How can a small helical protein grip a surface that mixes greasy side chains, charged groups and exposed backbone? Burying the first is rewarding, but covering the others without a partner carries a cost. That is the problem at this site on a glyoxalase from the Terrabacteria group.

Target: MHRPRIQHVSIPRPPGPASADQARAFFTGVLGLPEKPVPASIASLDLVWFDVGDGTELHLFSEEPRDDSSGRHLCLEVDELDAVRARLVEAGYAPWDTTPIHNRPRFFCRDPFGNTIEYTTILGSYV

Starting binder: GPLTPRQEFRRALRRILRGVRLSAKQRRILRRVVQNQLRYLRDNPGASASFAIRELRNFVRQFRR

The predicted pose of the binder on its target:
Amino acid sequence: MHRPRIQHVSIPRPPGPASADQARAFFTGVLGLPEKPVPASIASLDLVWFDVGDGTELHLFSEEPRDDSSGRHLCLEVDELDAVRARLVEAGYAPWDTTPIHNRPRFFCRDPFGNTIEYTTILGSYV
Amino acid sequence: GPLTPRQEFRRALRRILRGVRLSAKQRRILRRVVQNQLRYLRDNPGASASFAIRELRNFVRQFRR
């Protein structure tokens, strides 16, 4: 039996090369995610892609900005949670904590475009 | 007329920093936080300042004694 897996997540950034540079500075420069080439068939779209490991990708598509106060977010599992938090703080982002989950220390932080991202390390079963 | 979100954020920043003592490292980091939030509010018309102000308040509180 073969369960589906998440192949990528897509989140917005403003159109244009300035936000693409911001995405690279954040996702590669702060978080260490390698950039991936966008396929030739969609190369004319305003996209930036990143590798998040094991064949999973993060796509930054372009969208005119809008106010979005929802709790929508993606979660990145990281090996060194405190080091990631420290890199985000040093880069001028303001991580925040919320209700704890057993064996899943975590925090939230916005990216440069206002998207909410959760960061966690999985230490074991949450039950 | 009403304040723009960036004006609102700057007003809140002055209020939040009143009486706050910061190390040189904390001032560098705070400067980056402020720059990032102001850029965000500039580039996202219609964005509310309220989330940025809350993040700033929580961040600065970590430096108080």

All structures and binding outcomes here are predictions from computer models, not measurements.

At the start, the binder's second helix runs along the target's Val89 to Tyr93 and on to Phe113, while its third helix faces the target's Ala94, Trp96 and Arg110. Each round makes changes to the binder and compares the result with the baseline, the best design so far.

## Round 1: Positions 29 and 39

Do I29V and R39K improve on the baseline? No, predicted binding declines sharply. The binder's Ile29 rests against the target's Val89 and Glu90, and its Arg39 grazes the target's Gln22. Both changes conserve the chemistry, yet the variant finds no reliable placement, which these contacts do not explain.

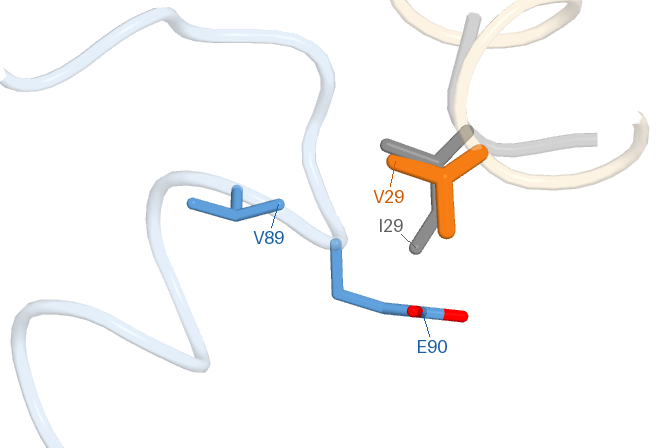
I29V beside the target's Val89 and Glu90, with the old side chain gray, the new one orange and target residues blue. Each close-up shows one of several predicted models, with close polar atoms joined by dashes; the description keeps to bonds found in a majority of the models.

## Round 2: Positions 37 and 51

Do Q37L and F51Y strengthen, weaken or preserve binding? They weaken it greatly, by this estimate. In the baseline, Gln37 hydrogen-bonds to the target's Arg110, and Phe51 lies against that arginine and Trp96. Leucine cannot make the bond, and tyrosine adds a hydroxyl to accommodate. Either could matter, but the variant's position is too uncertain to tell.

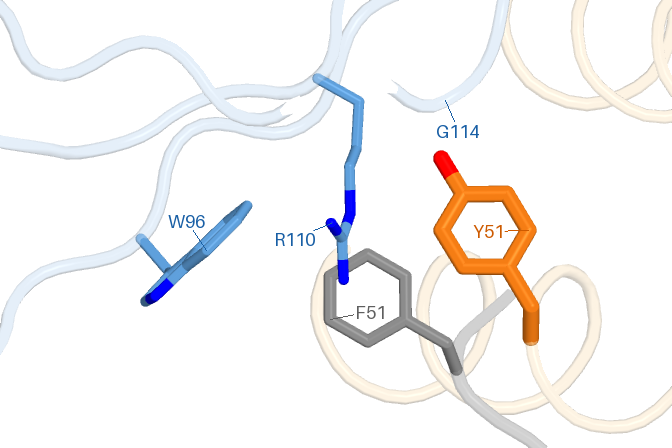
F51Y with the target's Trp96, Arg110 and Gly114.

## Round 3: Positions 33 and 58

Does the V33F, N58R variant gain or lose affinity? It gains predicted affinity. Val33 touches only the target's Gly92, while Phe33 also reaches Ala94. Asn58 has no lasting partner, while Arg58 lies against the target's Trp96. A ring can cover the backbone that glycine leaves exposed, and arginine's flat, charged tip suits an aromatic face, so both may contribute. This becomes the baseline.

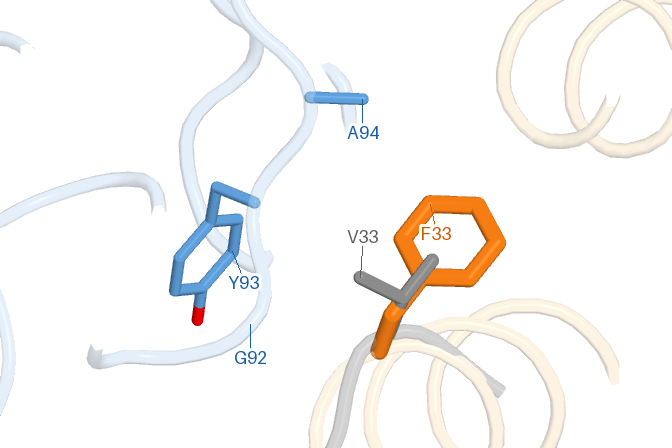
V33F with the target's Gly92, Tyr93 and Ala94.

## Round 4: Positions 32 and 51

Do R32H and F51L make a weaker binder? Yes, it is predicted to be weaker. His32 keeps Arg32's hydrogen bond to the backbone of the target's Glu90 but loses contact with Ala91. Leu51 still meets the target's Arg110 but, unlike Phe51, misses Trp96. The binder's Glu55 gains a salt bridge to Arg110, apparently too little compensation.

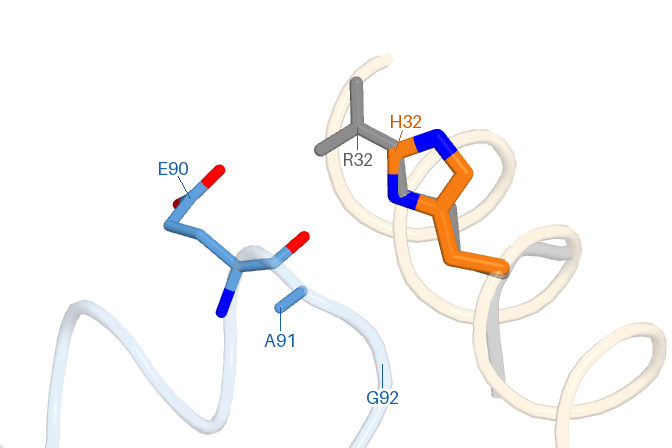
R32H with the target's Glu90, Ala91 and Gly92.

## Round 5: Positions 40 and 55

Does the Y40Q, E55K variant bind more tightly? No, far less tightly in the model. In the baseline, Tyr40 covers the target's Phe113 and Gly114, and Glu55 touches Ala94. The variant docks differently, with Gln40 against the target's Leu123 and Lys55 hydrogen-bonded to Thr121 and the Ile122 backbone. Losing the ring or reversing a charge near the target's Arg110 could disfavor the original arrangement.

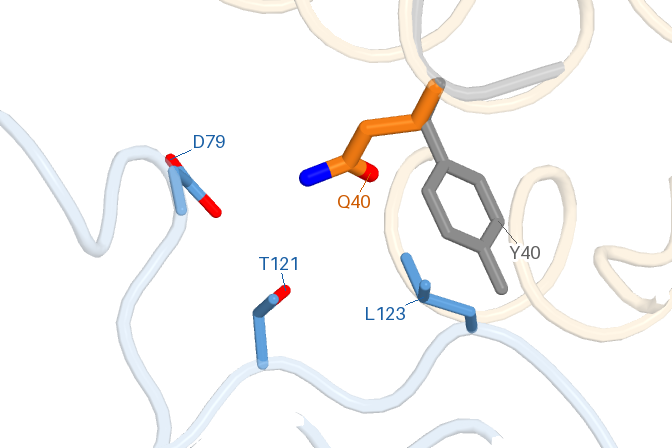
Y40Q, with the two binders superimposed, and the target's Asp79, Thr121 and Leu123.

## Round 6: Positions 36 and 58

Would N36T and R58K help or hurt? They are expected to hurt badly, leaving no dependable docking. The binder's Asn36 hydrogen-bonds to the backbone of the target's Ala91 and Gly92 and touches Tyr93. Threonine may be unable to reproduce the amide's geometry. Lysine keeps Arg58's charge but lacks its flat group to lay on the target's Trp96.

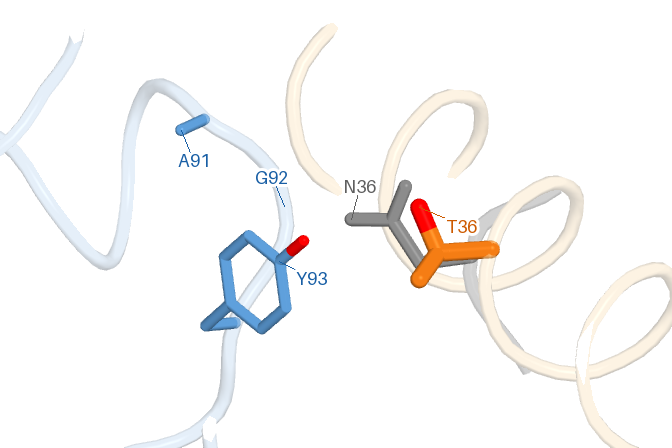
N36T, overlaid on the baseline, with the target's Ala91, Gly92 and Tyr93.

## Round 7: Positions 59 and 62

Is binding improved by F59W and Q62A? No, the prediction falls steeply. Trp59 touches the target's Tyr93 and Ala94 just as Phe59 does. Ala62 gives up Gln62's hydrogen bond to the backbone of the target's Pro95. That is the visible loss, though the larger ring may also fit less well.

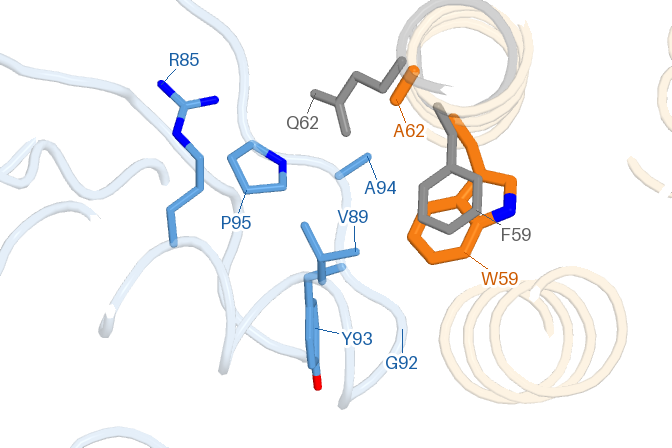
F59W and Q62A with the target's Arg85, Val89 and Gly92 through Pro95.

## Round 8: Positions 29 and 62

Will I29F and Q62L strengthen, weaken or preserve the interaction? They weaken it severely, by this calculation, and no clear binding mode emerges. Phenylalanine may crowd the target's Val89 and Glu90, where Ile29 sits. Leucine cannot replace Gln62's hydrogen bond to the target's Pro95 backbone.

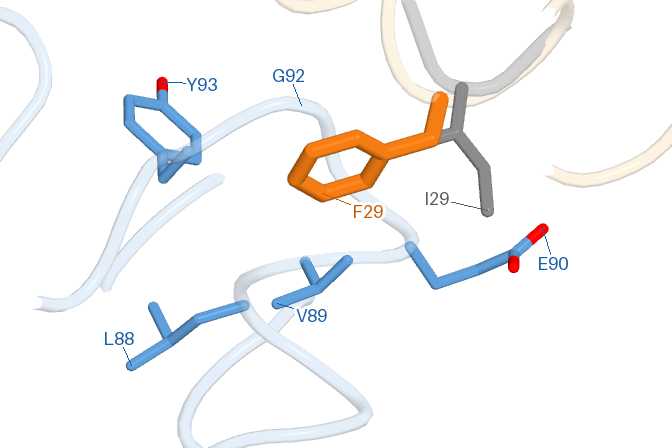
I29F, overlaid on the baseline, with the target's Leu88, Val89, Glu90, Gly92 and Tyr93.

## Round 9: Positions 36 and 58

Is affinity gained or lost with N36L and R58F? Much is lost in the prediction, and the placement is unreliable. Leucine is about the size of Asn36 but cannot hydrogen-bond to the target's Ala91 and Gly92 backbone, a plausible cause. Phenylalanine also replaces the long, charged Arg58 beside the target's Trp96, with unknown effect.

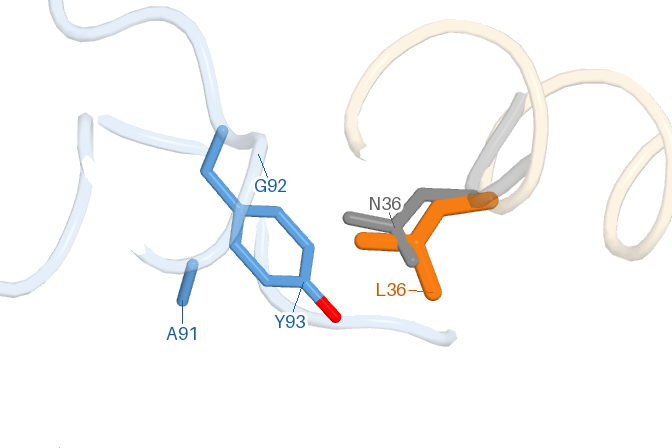
N36L, overlaid on the baseline, with the target's Ala91, Gly92 and Tyr93.

## Round 10: Positions 29 and 51

Do I29A and F51D weaken the binder? No, it is predicted to be stronger. Ala29 keeps Ile29's contact with the target's Glu90 but releases Val89, which the binder's Phe59 and Gln62 now touch. The binder's Lys25 also reaches Glu90. Asp51 gives up Phe51's contacts with the target's Trp96 and Arg110 and finds no regular partner.

The small alanine may let the helices settle around Val89, and aspartate's charge may suit the region near Arg110, but their contributions cannot be separated. Both carry forward into the new baseline.

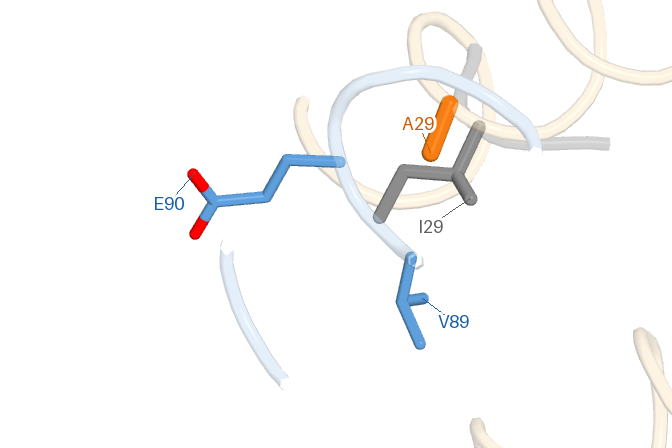
I29A with the target's Val89 and Glu90.

## Round 11: Positions 55 and 58

Does the E55Q, R58W variant hold the target more tightly? No, about as tightly in the model. Glu55 only brushes the target, whereas Gln55 leans on its Arg110. Trp58 takes over Arg58's contact with the target's Trp96, suggesting that another broad, flat group can serve. The binder's Phe33 gains contact with Ala94 and its Asp51 forms a salt bridge to Arg110, but its Arg54 brings a like charge close. The baseline stays.

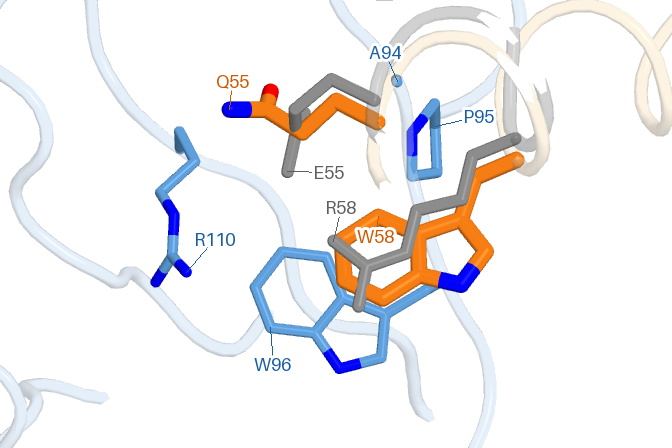
R58W and E55Q with the target's Ala94, Pro95, Trp96 and Arg110.

## Round 12: Positions 32 and 33

Would R32K and F33I help or hurt the interaction? They hurt it greatly in the prediction, which yields no trustworthy complex. Lysine has fewer hydrogen-bond donors than Arg32, which engages the target's Glu90 backbone and Ala91. Branched isoleucine may cover the target's Gly92 less well than flat Phe33.

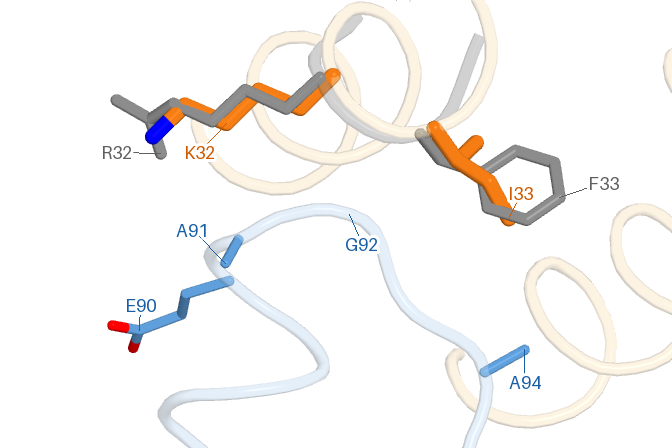
R32K and F33I with the target's Glu90, Ala91, Gly92 and Ala94.

## Round 13: Positions 55 and 59

Do E55D and F59W improve binding? No, computed binding drops far below the baseline. Asp55 forms a salt bridge to the target's Arg110, which Glu55 only skims, though the binder's Arg54 also draws near that positive charge. Phe59 spans the target's Val89, Gly92, Tyr93 and Ala94, but Trp59 retains only Ala94.

The binder's Phe33 and Phe63 pick up Tyr93 and Val89 respectively, while its Ala29 loses Glu90. Together with round 7, this suggests that tryptophan fits position 59 poorly.

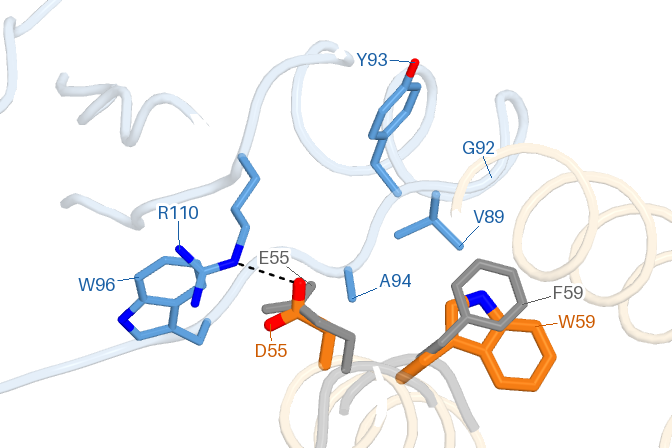
F59W and E55D with the target's Val89, Gly92, Tyr93, Ala94, Trp96 and Arg110.

## Round 14: Positions 32 and 39

Do R32Y and R39Y strengthen, weaken or preserve binding? They weaken it drastically, by this estimate, with no settled docking. Arg32 bonds to the target's Glu90 backbone, and Arg39 now rests on the target's Gln22. Rigid, neutral rings may be poor substitutes for flexible, charged chains at these polar spots.

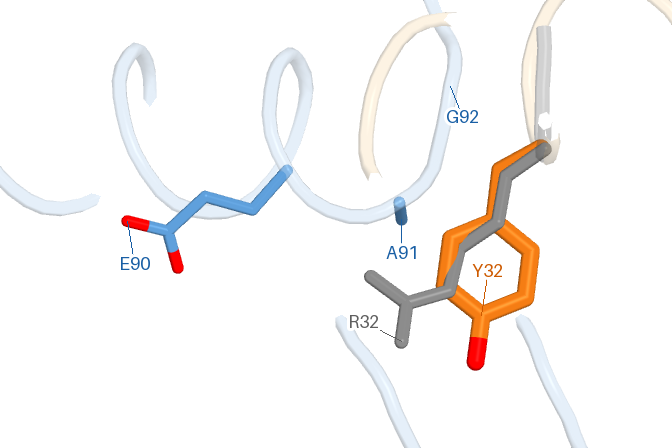
R32Y, overlaid on the baseline, with the target's Glu90, Ala91 and Gly92.

## Round 15: Positions 33 and 58

Does the F33H, R58I variant gain or lose affinity? It loses a great deal of predicted affinity. The contacts of Phe33 with the target's Gly92 and of Arg58 with Trp96 disappear, and neither replacement finds a stable partner. The binder's Gln62 also stops nestling against Pro95. Histidine may be too polar, or isoleucine too short.

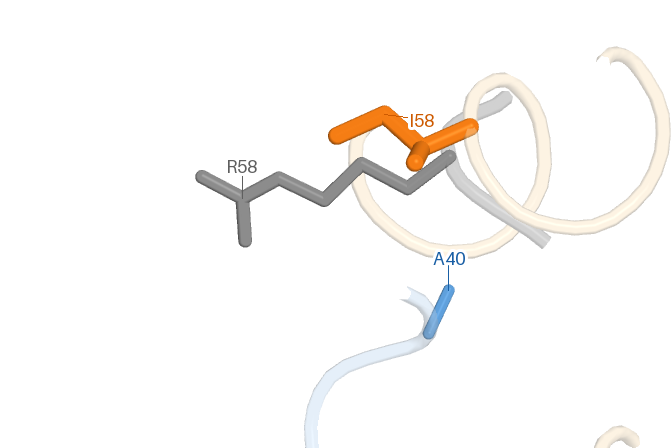
R58I, with the two binders superimposed, and the target's Ala40.

## Round 16: Positions 36 and 62

Do N36I and Q62V make the binder weaker? Yes, far weaker in the model. Ile36 touches the target's Gly92 and Tyr93 but loses Asn36's backbone hydrogen bonds. Val62 keeps the target's Val89 but loses Gln62's bonds to Arg85 and the Pro95 backbone, and the binder's Phe59 slips off Val89. Greasy contact apparently cannot replace these polar links.

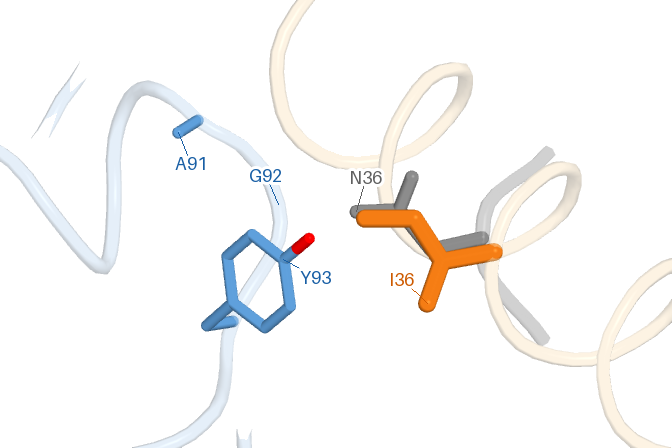
N36I with the target's Ala91, Gly92 and Tyr93.

## Round 17: Positions 36 and 39

Is the N36Y, R39Q variant a tighter binder? No, it is predicted to bind much less tightly, with no convincing placement. Tyrosine's hydroxyl probably extends too far to copy Asn36's bonds to the target's Ala91 and Gly92. Glutamine shortens and neutralizes Arg39 beside the target's Gln22.

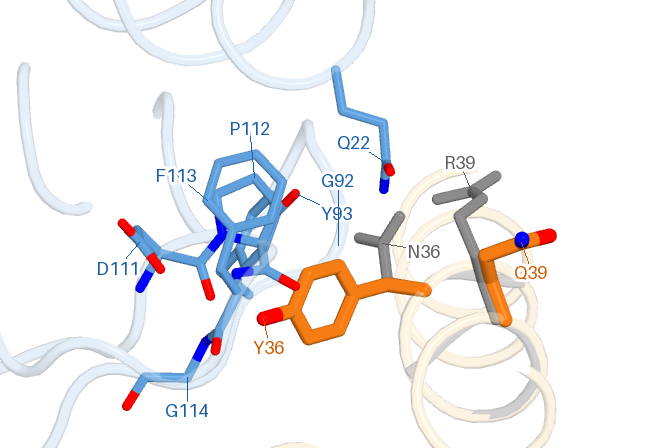
N36Y and R39Q, overlaid on the baseline, with the target's Gln22, Gly92, Tyr93 and Asp111 through Gly114.

## Round 18: Positions 29 and 58

Would A29N and R58F help or hurt? They are expected to hurt badly, and the variant's position is uncertain. Asparagine is larger, more polar and less helix-friendly than Ala29, which touches the target's Glu90. Phenylalanine may cover the target's Trp96 less well than arginine or tryptophan, but neither change is isolated.

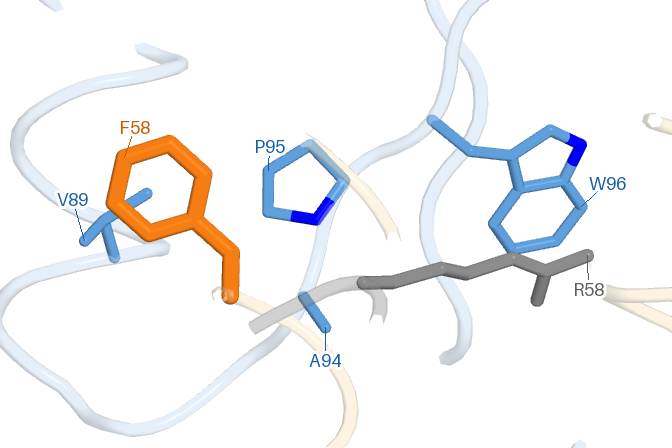
R58F with the target's Val89, Ala94, Pro95 and Trp96.

## What this target wants

The best design is the round 10 baseline, carrying I29A, V33F, F51D and N58R. It is predicted to bind far better than the starting binder, with a confidently modelled interface.

Final binder: GPLTPRQEFRRALRRILRGVRLSAKQRRALRRFVQNQLRYLRDNPGASASDAIRELRRFVRQFRR

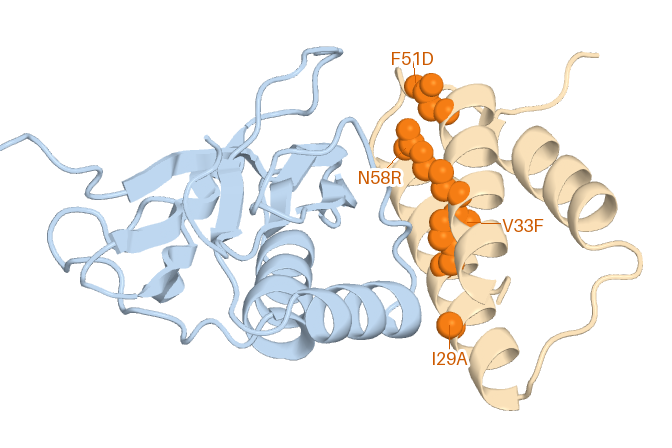
The final complex, with the target pale blue, the binder pale orange and side chains that differ from the start as orange spheres.

Because changes come in pairs, preferences at single positions are inferences. The predictions favor polar side chains that reach the target's exposed backbone: Arg32 to Glu90, Asn36 to Ala91 and Gly92, and Gln62 to Pro95, with a further bond to Arg85. Every variant that replaces one of these fares worse.

They also favor flat groups between and beside those anchors: the binder's Phe33 over Gly92, Phe59 across Val89 and Gly92 to Ala94, Tyr40 over Phe113 and Gly114, and Arg58, or possibly tryptophan, against Trp96. A small Ala29 and a positive Lys25 suit the target's Glu90, and Arg39 is best kept beside its Gln22. Binder position 51 can do without a ring, at least alongside Ala29.

The predictions argue against greasy replacements for the binder's hydrogen-bonding amides, tryptophan at position 59, and assuming that lysine can stand in for arginine. A salt bridge to the target's Arg110 is not enough either, since no variant that gains one is predicted to beat its baseline.